# Side-chain chemistry at the surface of an Agrilactobacillus protein

A binder must persuade a protein surface to give up its water. Burying nonpolar groups pays for that exchange, while burying a polar group is costly unless it finds a new partner. Here the target is a hydrocarbon binding protein from Agrilactobacillus, and the binder is a helical miniprotein of 68 residues.

Target sequence: MSEKLLSQLDDITLGSSFAGITILRDLLLPDLLGKESDTILYWAGKQLAQKMPLPDLAGIQNFFVLVSFGNLTLLKQKGTQYEFELSGEPISQRLAVDPQADFQLETGFIAQQLQQQLGFVAEGISAPEKHAGQIKITIQTDPKDVVTPD

Starting binder: MLSDEEIKKLIVKRMLKSYDIYSSFKESFYKDFVENPEKFEGYEGASEVALLTFEILLDEVEKDIKNN

Computed backbone of the complex, before any changes:
Amino acid sequence: MSEKLLSQLDDITLGSSFAGITILRDLLLPDLLGKESDTILYWAGKQLAQKMPLPDLAGIQNFFVLVSFGNLTLLKQKGTQYEFELSGEPISQRLAVDPQADFQLETGFIAQQLQQQLGFVAEGISAPEKHAGQIKITIQTDPKDVVTPD
Amino acid sequence: MLSDEEIKKLIVKRMLKSYDIYSSFKESFYKDFVENPEKFEGYEGASEVALLTFEILLDEVEKDIKNN
């Protein structure tokens, strides 16, 4: 995204809150952050979770609805691995704007929330699902890697 | 896997040259969110998360500016 487009975003963003959020997240940040976008946004998601700790999985799911991250569903837990599905209109809207949209912010947020809730290191990845408009998020925890409480 | 410090350096690398534009955008968004809440009906949570995310990134750039 060129510097000309960056200077124009101020006018566009102030015209509509939903359009501004979409432009910022789906157009501006990926272009600005470039190839480091997935790494930086994953980290930013962890920072968000540190600022907004949630008590349990239901808290995470309710937060996702509140902030238009989408509908988060736990599909399966295989021992230390959690498989989530992220779906709904927010997902369809982001993919309509950018078919290559990443979900690293959400993935980092979930990983950090689970880490805080469980007391073990947790890391995550996201990938498109078989069905259009759905994202699979896999969080792997490591009970041998205990996190020291604040 | 990159360390926190390596990631902070990447943030600065990508955002430093346009810091004034991004900082101005964040301030305008925040002002509009506070002063014109009817524009954000139904999107209050999403707006707060967007602002906080942008603030997290800009804070790393601001720290670099102050240290250099």

All structures and outcomes below are computed, and experiments might show different effects. Each trial makes several swaps in the best binder so far, called the parent sequence, and is judged against it.

## The faces of helices 2 and 3

Trial 1, D32N+A46E+A50V, has a predicted outcome of essentially unchanged stability. Binder Ala46 rests on target Val67; glutamate keeps that contact, reaches target Ile21 and hydrogen-bonds to target Ser68. Val50 packs against target Leu24, which alanine only grazes, while binder position 32 stays free. Lost contacts with target Ser17 and Lys51 may offset these gains, and the parent sequence stays.

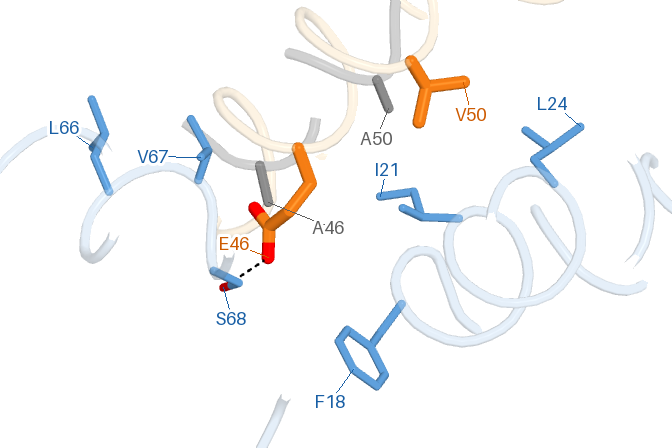
A46E and A50V near target Ile21, Leu24, Val67 and Ser68, with old side chains gray, new ones orange and target residues blue. Only one of the repeated predictions is pictured each time, with dashes for its possible hydrogen bonds; a bond that most other predictions lack is treated as absent in the text.

In trial 2, the I21V+F29Q+T53V change is predicted to hurt binding. All three positions have little steady contact beforehand. Afterwards binder Val21 meets target Leu6, Gln29 meets target Thr13 and Ile21, and Val53 meets target Leu105. However, packing on target Leu28, Ser17 and Lys51 disappears, so the new contacts may come at the expense of the overall fit.

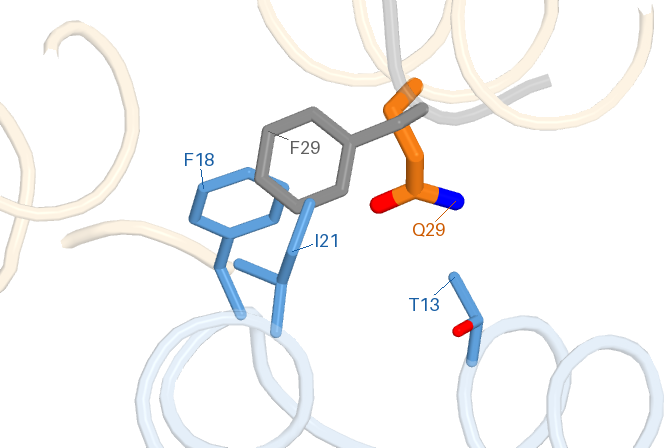
F29Q beside target Thr13, Phe18 and Ile21.

## Helix 1 and the loop before helix 3

Following I7V+K8Y+F40Q in trial 3, the modelled complex is far less stable. In the parent sequence, Ile7 covers target Thr39, Ile40 and Trp43, Lys8 lies against the same tryptophan, and Phe40 touches target Ser17. The variant has no reliable placement. Shortening Ile7 could loosen this hydrophobic patch, but the three effects cannot be separated.

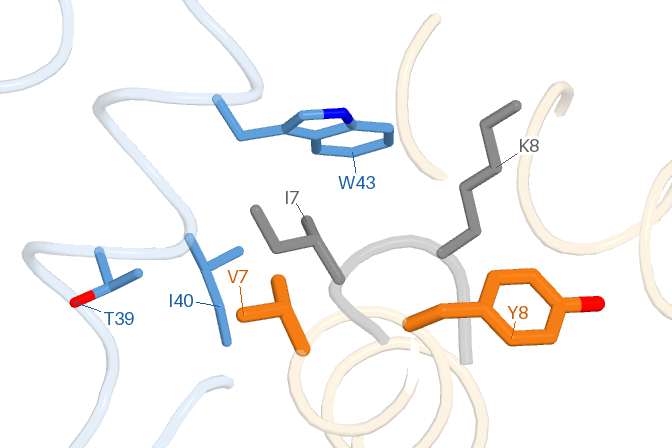
I7V and K8Y beside target Thr39, Ile40 and Trp43.

The computed outcome of trial 4, L10I+F25N+K39E, is strong destabilization. Binder Leu10 originally packs against target Glu36, Phe25 against target Leu24, and the Lys39 backbone hydrogen-bonds to target Ser17. No dependable arrangement emerges afterwards. One plausible cause is that a small, polar asparagine covers a leucine poorly.

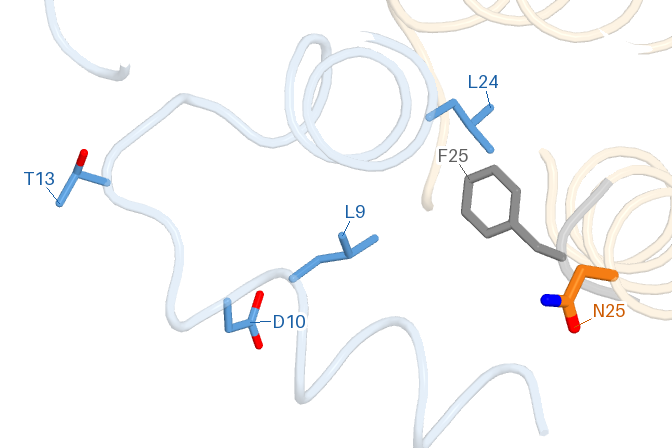
F25N among target Leu9, Asp10, Thr13 and Leu24.

In trial 5, the L10I+A46T+E60R change is expected to hurt binding badly. The original residues touch target Glu36, Val67 and Trp43, respectively, and the variant's position is uncertain. Isoleucine and threonine both branch close to the backbone, which helices accommodate less readily than leucine or alanine. That may contribute, as may the charge reversal at binder position 60.

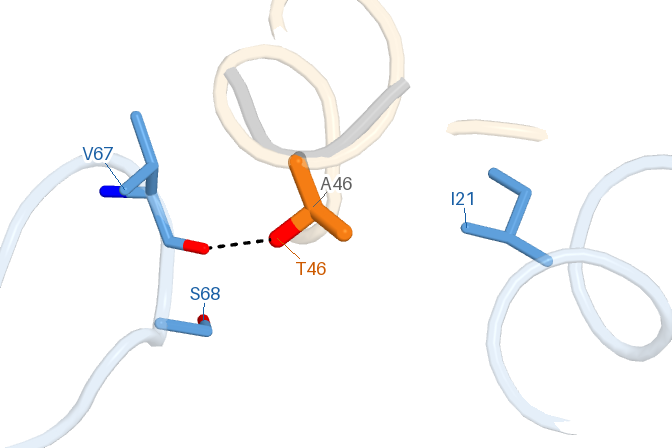
A46T near target Ile21, Val67 and Ser68.

Following F25R+Y43H in trial 6, predicted stability falls sharply. The swaps replace the binder rings lying on target Leu24 and Phe18, and no convincing complex forms. Arginine would put a charge against leucine, a likely penalty, though the histidine may share the blame.

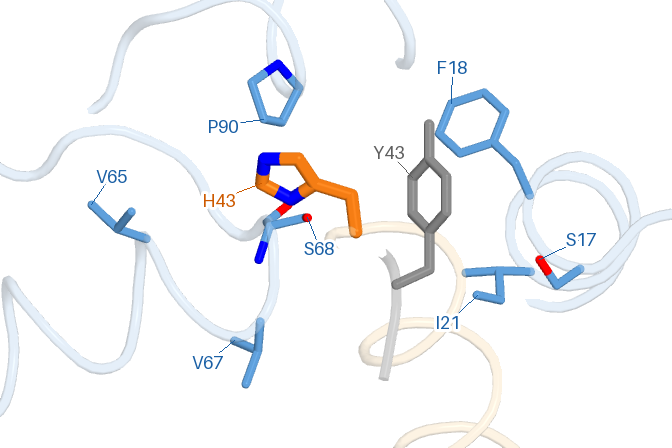
Y43H, overlaid on the parent's pose, near target Ser17, Phe18, Ile21 and Ser68.

Trial 7, L10F+Y43W, greatly destabilizes the modelled complex. Binder Phe10 still packs on target Glu36, and Trp43 keeps the tyrosine's contact with target Phe18 while adding target Ser68. Binder Tyr22 loses target Leu28, but the contacts hardly explain so large a decline.

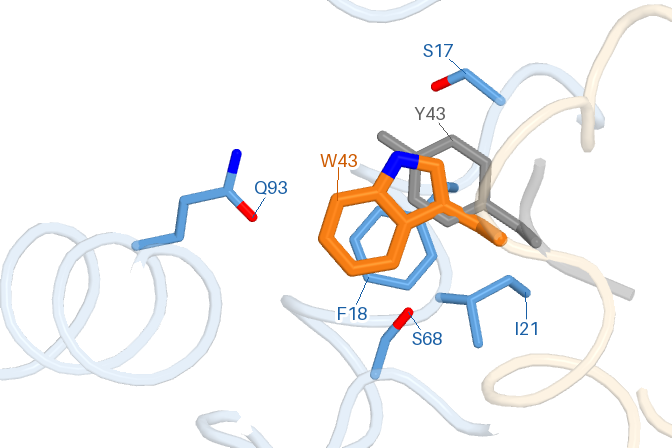
Y43W near target Ser17, Phe18 and Ser68.

The L10F+Y43F change of trial 8 also hurts predicted binding, though less severely. Binder Phe10 again meets target Glu36, and Phe43 touches target Ser17 as well as Phe18. Binder Lys39 and Phe40 lose their hold on that serine, and Tyr22 again leaves target Leu28. This variant differs from the previous one only at binder position 43, so alongside Phe10 the smaller ring is better tolerated than tryptophan.

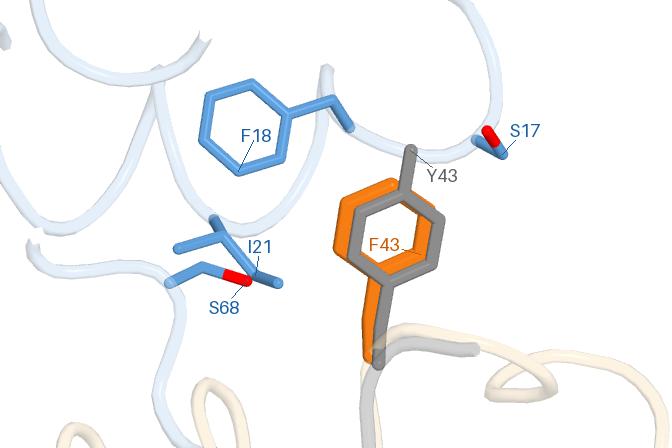
Y43F near target Ser17, Phe18 and Ile21.

## Around binder Arg14 and Met15

Following K8L+R14M in trial 9, the complex is predicted to be much less stable. Binder Lys8 normally lies on target Trp43. Arg14 packs on target Leu33, hydrogen-bonds to its backbone and forms a salt bridge with target Glu36. Methionine can imitate the arginine's hydrocarbon stem but neither polar interaction, which may explain why the variant cannot be placed with confidence.

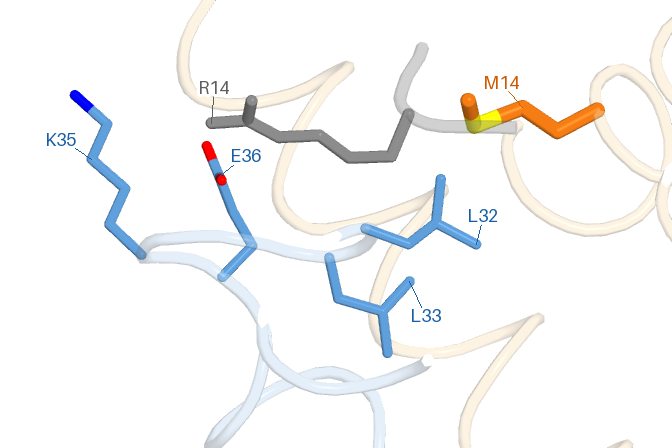
R14M, overlaid on the parent's pose, near target Leu32, Leu33 and Glu36.

The modelled outcome of trial 10, K13V+R14M+I56H, is severe destabilization, with no trustworthy structure. Binder Lys13 has no steady contact to lose, but the Arg14 interactions are removed again. Binder Ile56, nestled among target Trp43, Gln47, Leu48 and Lys51, becomes a flat, polar ring that probably suits this hollow poorly.

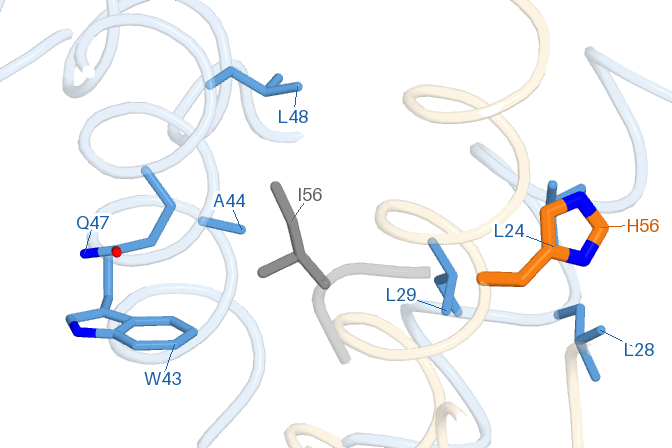
I56H, overlaid on the parent's pose, near target Trp43, Gln47 and Leu48.

In trial 11, the M15Q+F25R+A46I change greatly weakens predicted binding. The original residues cover target Leu32 and Leu33, Leu24, and Val67, respectively, and the variant finds no well-defined position. Two swaps set polar groups against leucines, a likely source of the loss. The parent sequence is still the starting binder.

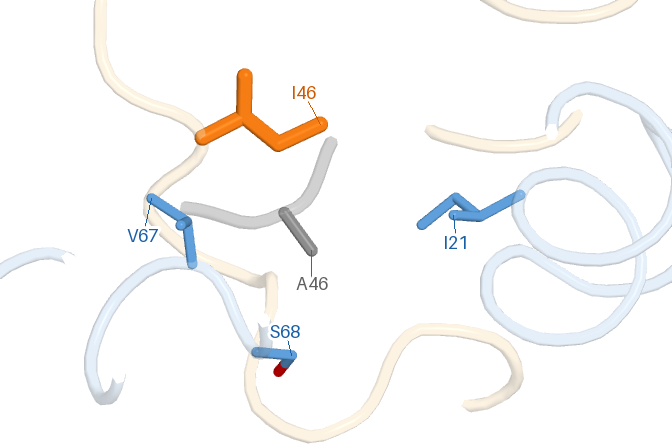
A46I, overlaid on the parent's pose, near target Ile21, Val67 and Ser68.

## Helix 2 and its surroundings

Following S18H+S47A in trial 12, the computed complex is more stable. Binder position 18 has no steady contact before or after, and Ala47 gives up the serine's faint touch on target Ile21. Elsewhere, binder Phe25 gains target Leu9 while Tyr22 loses target Leu28. The benefit may be indirect, perhaps through alanine's preference for helices. Both swaps enter the parent sequence.

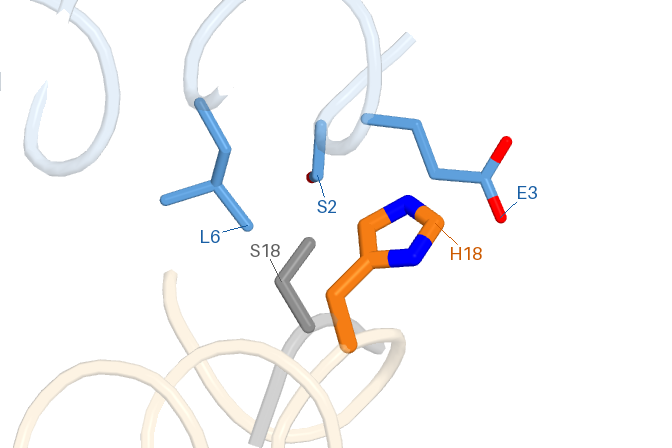
S18H near target Ser2, Glu3 and Leu6.

Trial 13, K13Y+F40Q, has strong destabilization as its predicted outcome. Neither binder position contacts the target steadily in the new parent sequence; afterwards Tyr13 remains free and Gln40 touches target Ser17. These contacts do not explain the loss. Phe40 might support the binder's own fold, since both variants lacking it fare very poorly.

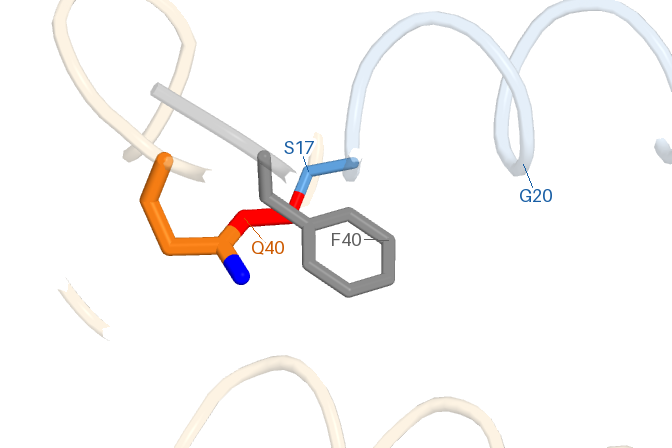
F40Q beside target Ser17 and Gly20.

In trial 14, the I21E+A46L change is about neutral for predicted binding. Binder Glu21 packs on target Leu6 as isoleucine does. Leu46 exchanges the alanine's glancing contacts for packing on target Phe18 and Ser68. As in trial 1, a larger residue fits here without evident gain, and neither swap is kept.

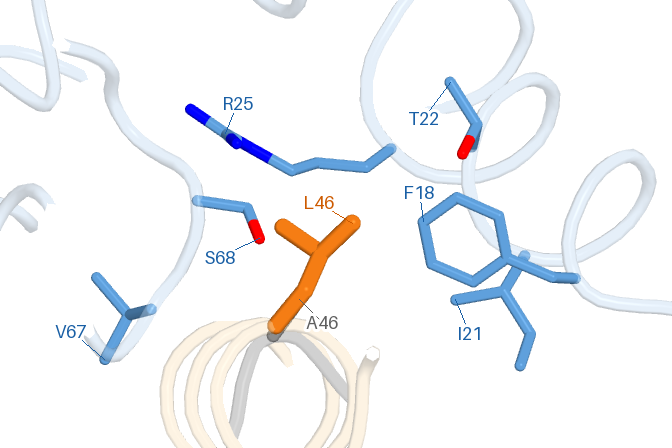
A46L near target Phe18, Val67 and Ser68.

Following K8H+F25Y+A46D in trial 15, the modelled complex is less stable. Binder His8 loses the lysine's contact with target Trp43. Tyr25 hydrogen-bonds to target Thr13 instead of packing on target Leu9 and Leu28, while Asp46 hydrogen-bonds to target Ser68. These bonds, which must compete with water, apparently do not repay the lost packing.

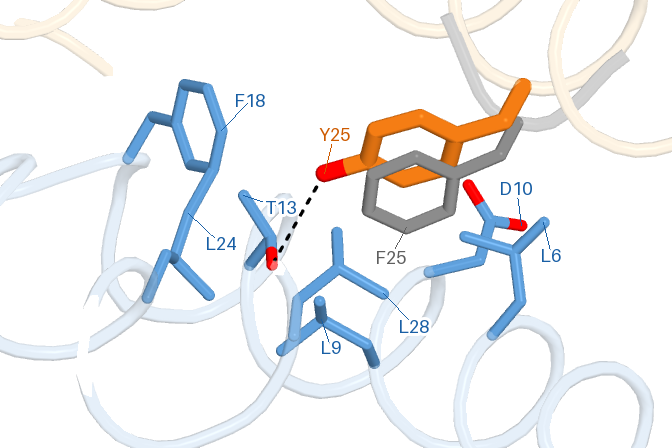
F25Y among target Leu9, Thr13, Leu24 and Leu28.

The predicted outcome of trial 16, F25I+K39N+A50L, is a stabilized complex. Binder Ile25 keeps target Leu28 but releases Leu9, and Asn39 brushes target Ser16 and Ser17, where lysine has no steady contact. Leu50 packs against target Ile21, Leu24 and Arg25, a surface that alanine scarcely reaches, and binder Phe29 settles on target Ile21. Fuller nonpolar coverage probably helps, although no swap is isolated. All three are carried forward.

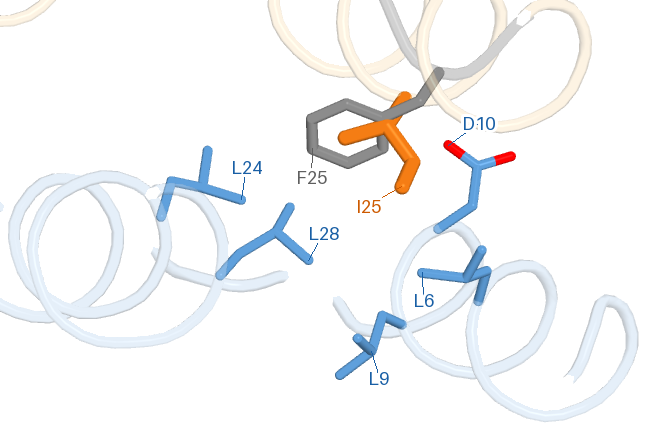
F25I among target Leu9, Leu24 and Leu28.

In trial 17, the I21K+D32E+Y43K change is predicted to help binding. Binder Lys21 preserves the packing on target Leu6 and adds a salt bridge to target Asp10, a pairing unavailable to the valine and glutamate tried earlier. Glu32 reaches target Gly15, where aspartate makes no steady contact. Lys43 abandons target Phe18 and only skims target Ile21 and Ser68, while binder Lys13 gains a salt bridge to target Glu36. Better charge pairing may underlie the gain, and all three swaps are kept.

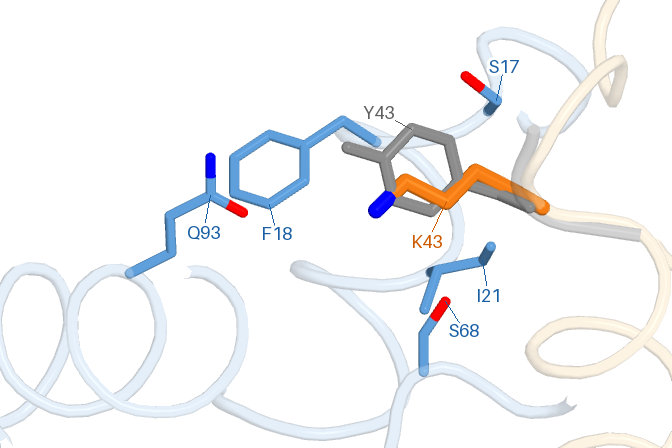
Y43K near target Phe18, Ile21 and Ser68.

## The assembled interface

The best design combines S18H+I21K+F25I+D32E+K39N+Y43K+S47A+A50L. It is predicted to bind far better than the starting binder, with a confidently modelled interface.

Final binder: MLSDEEIKKLIVKRMLKHYDKYSSIKESFYKEFVENPENFEGKEGAAEVLLLTFEILLDEVEKDIKNN

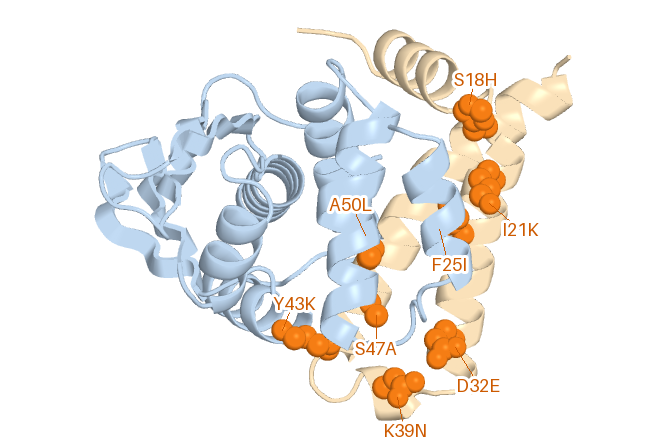
The final complex, with the target pale blue, the binder pale orange and the side chains that differ from the start as orange spheres.

The predictions favor a broad hydrophobic core bordered by matched charges, although individual roles are inferred from grouped swaps. On binder helix 1, Ile7 and Ile11 cover the region of target Trp43, and Met15 covers target Leu32 and Leu33. On helices 2 and 3, nonpolar residues at binder positions 25, 29, 50 and 54 cover the region around target Leu24 and Leu28. Binder Val49, Leu52 and Ile56 extend this surface over target Val67, Phe69 and Leu48.

At the border, the models favor long, positive side chains: binder Arg14 and Lys13 facing target Glu36, and Lys21 facing target Asp10. Binder position 43 need not be aromatic, and enlarging Ala46 brings no evident benefit. They disfavor polar groups at binder positions 15, 25 and 56, and every variant replacing Lys8, Leu10, Arg14 or Phe40 fares worse. Above all, a new hydrogen bond appears to be a poor trade for established hydrophobic packing.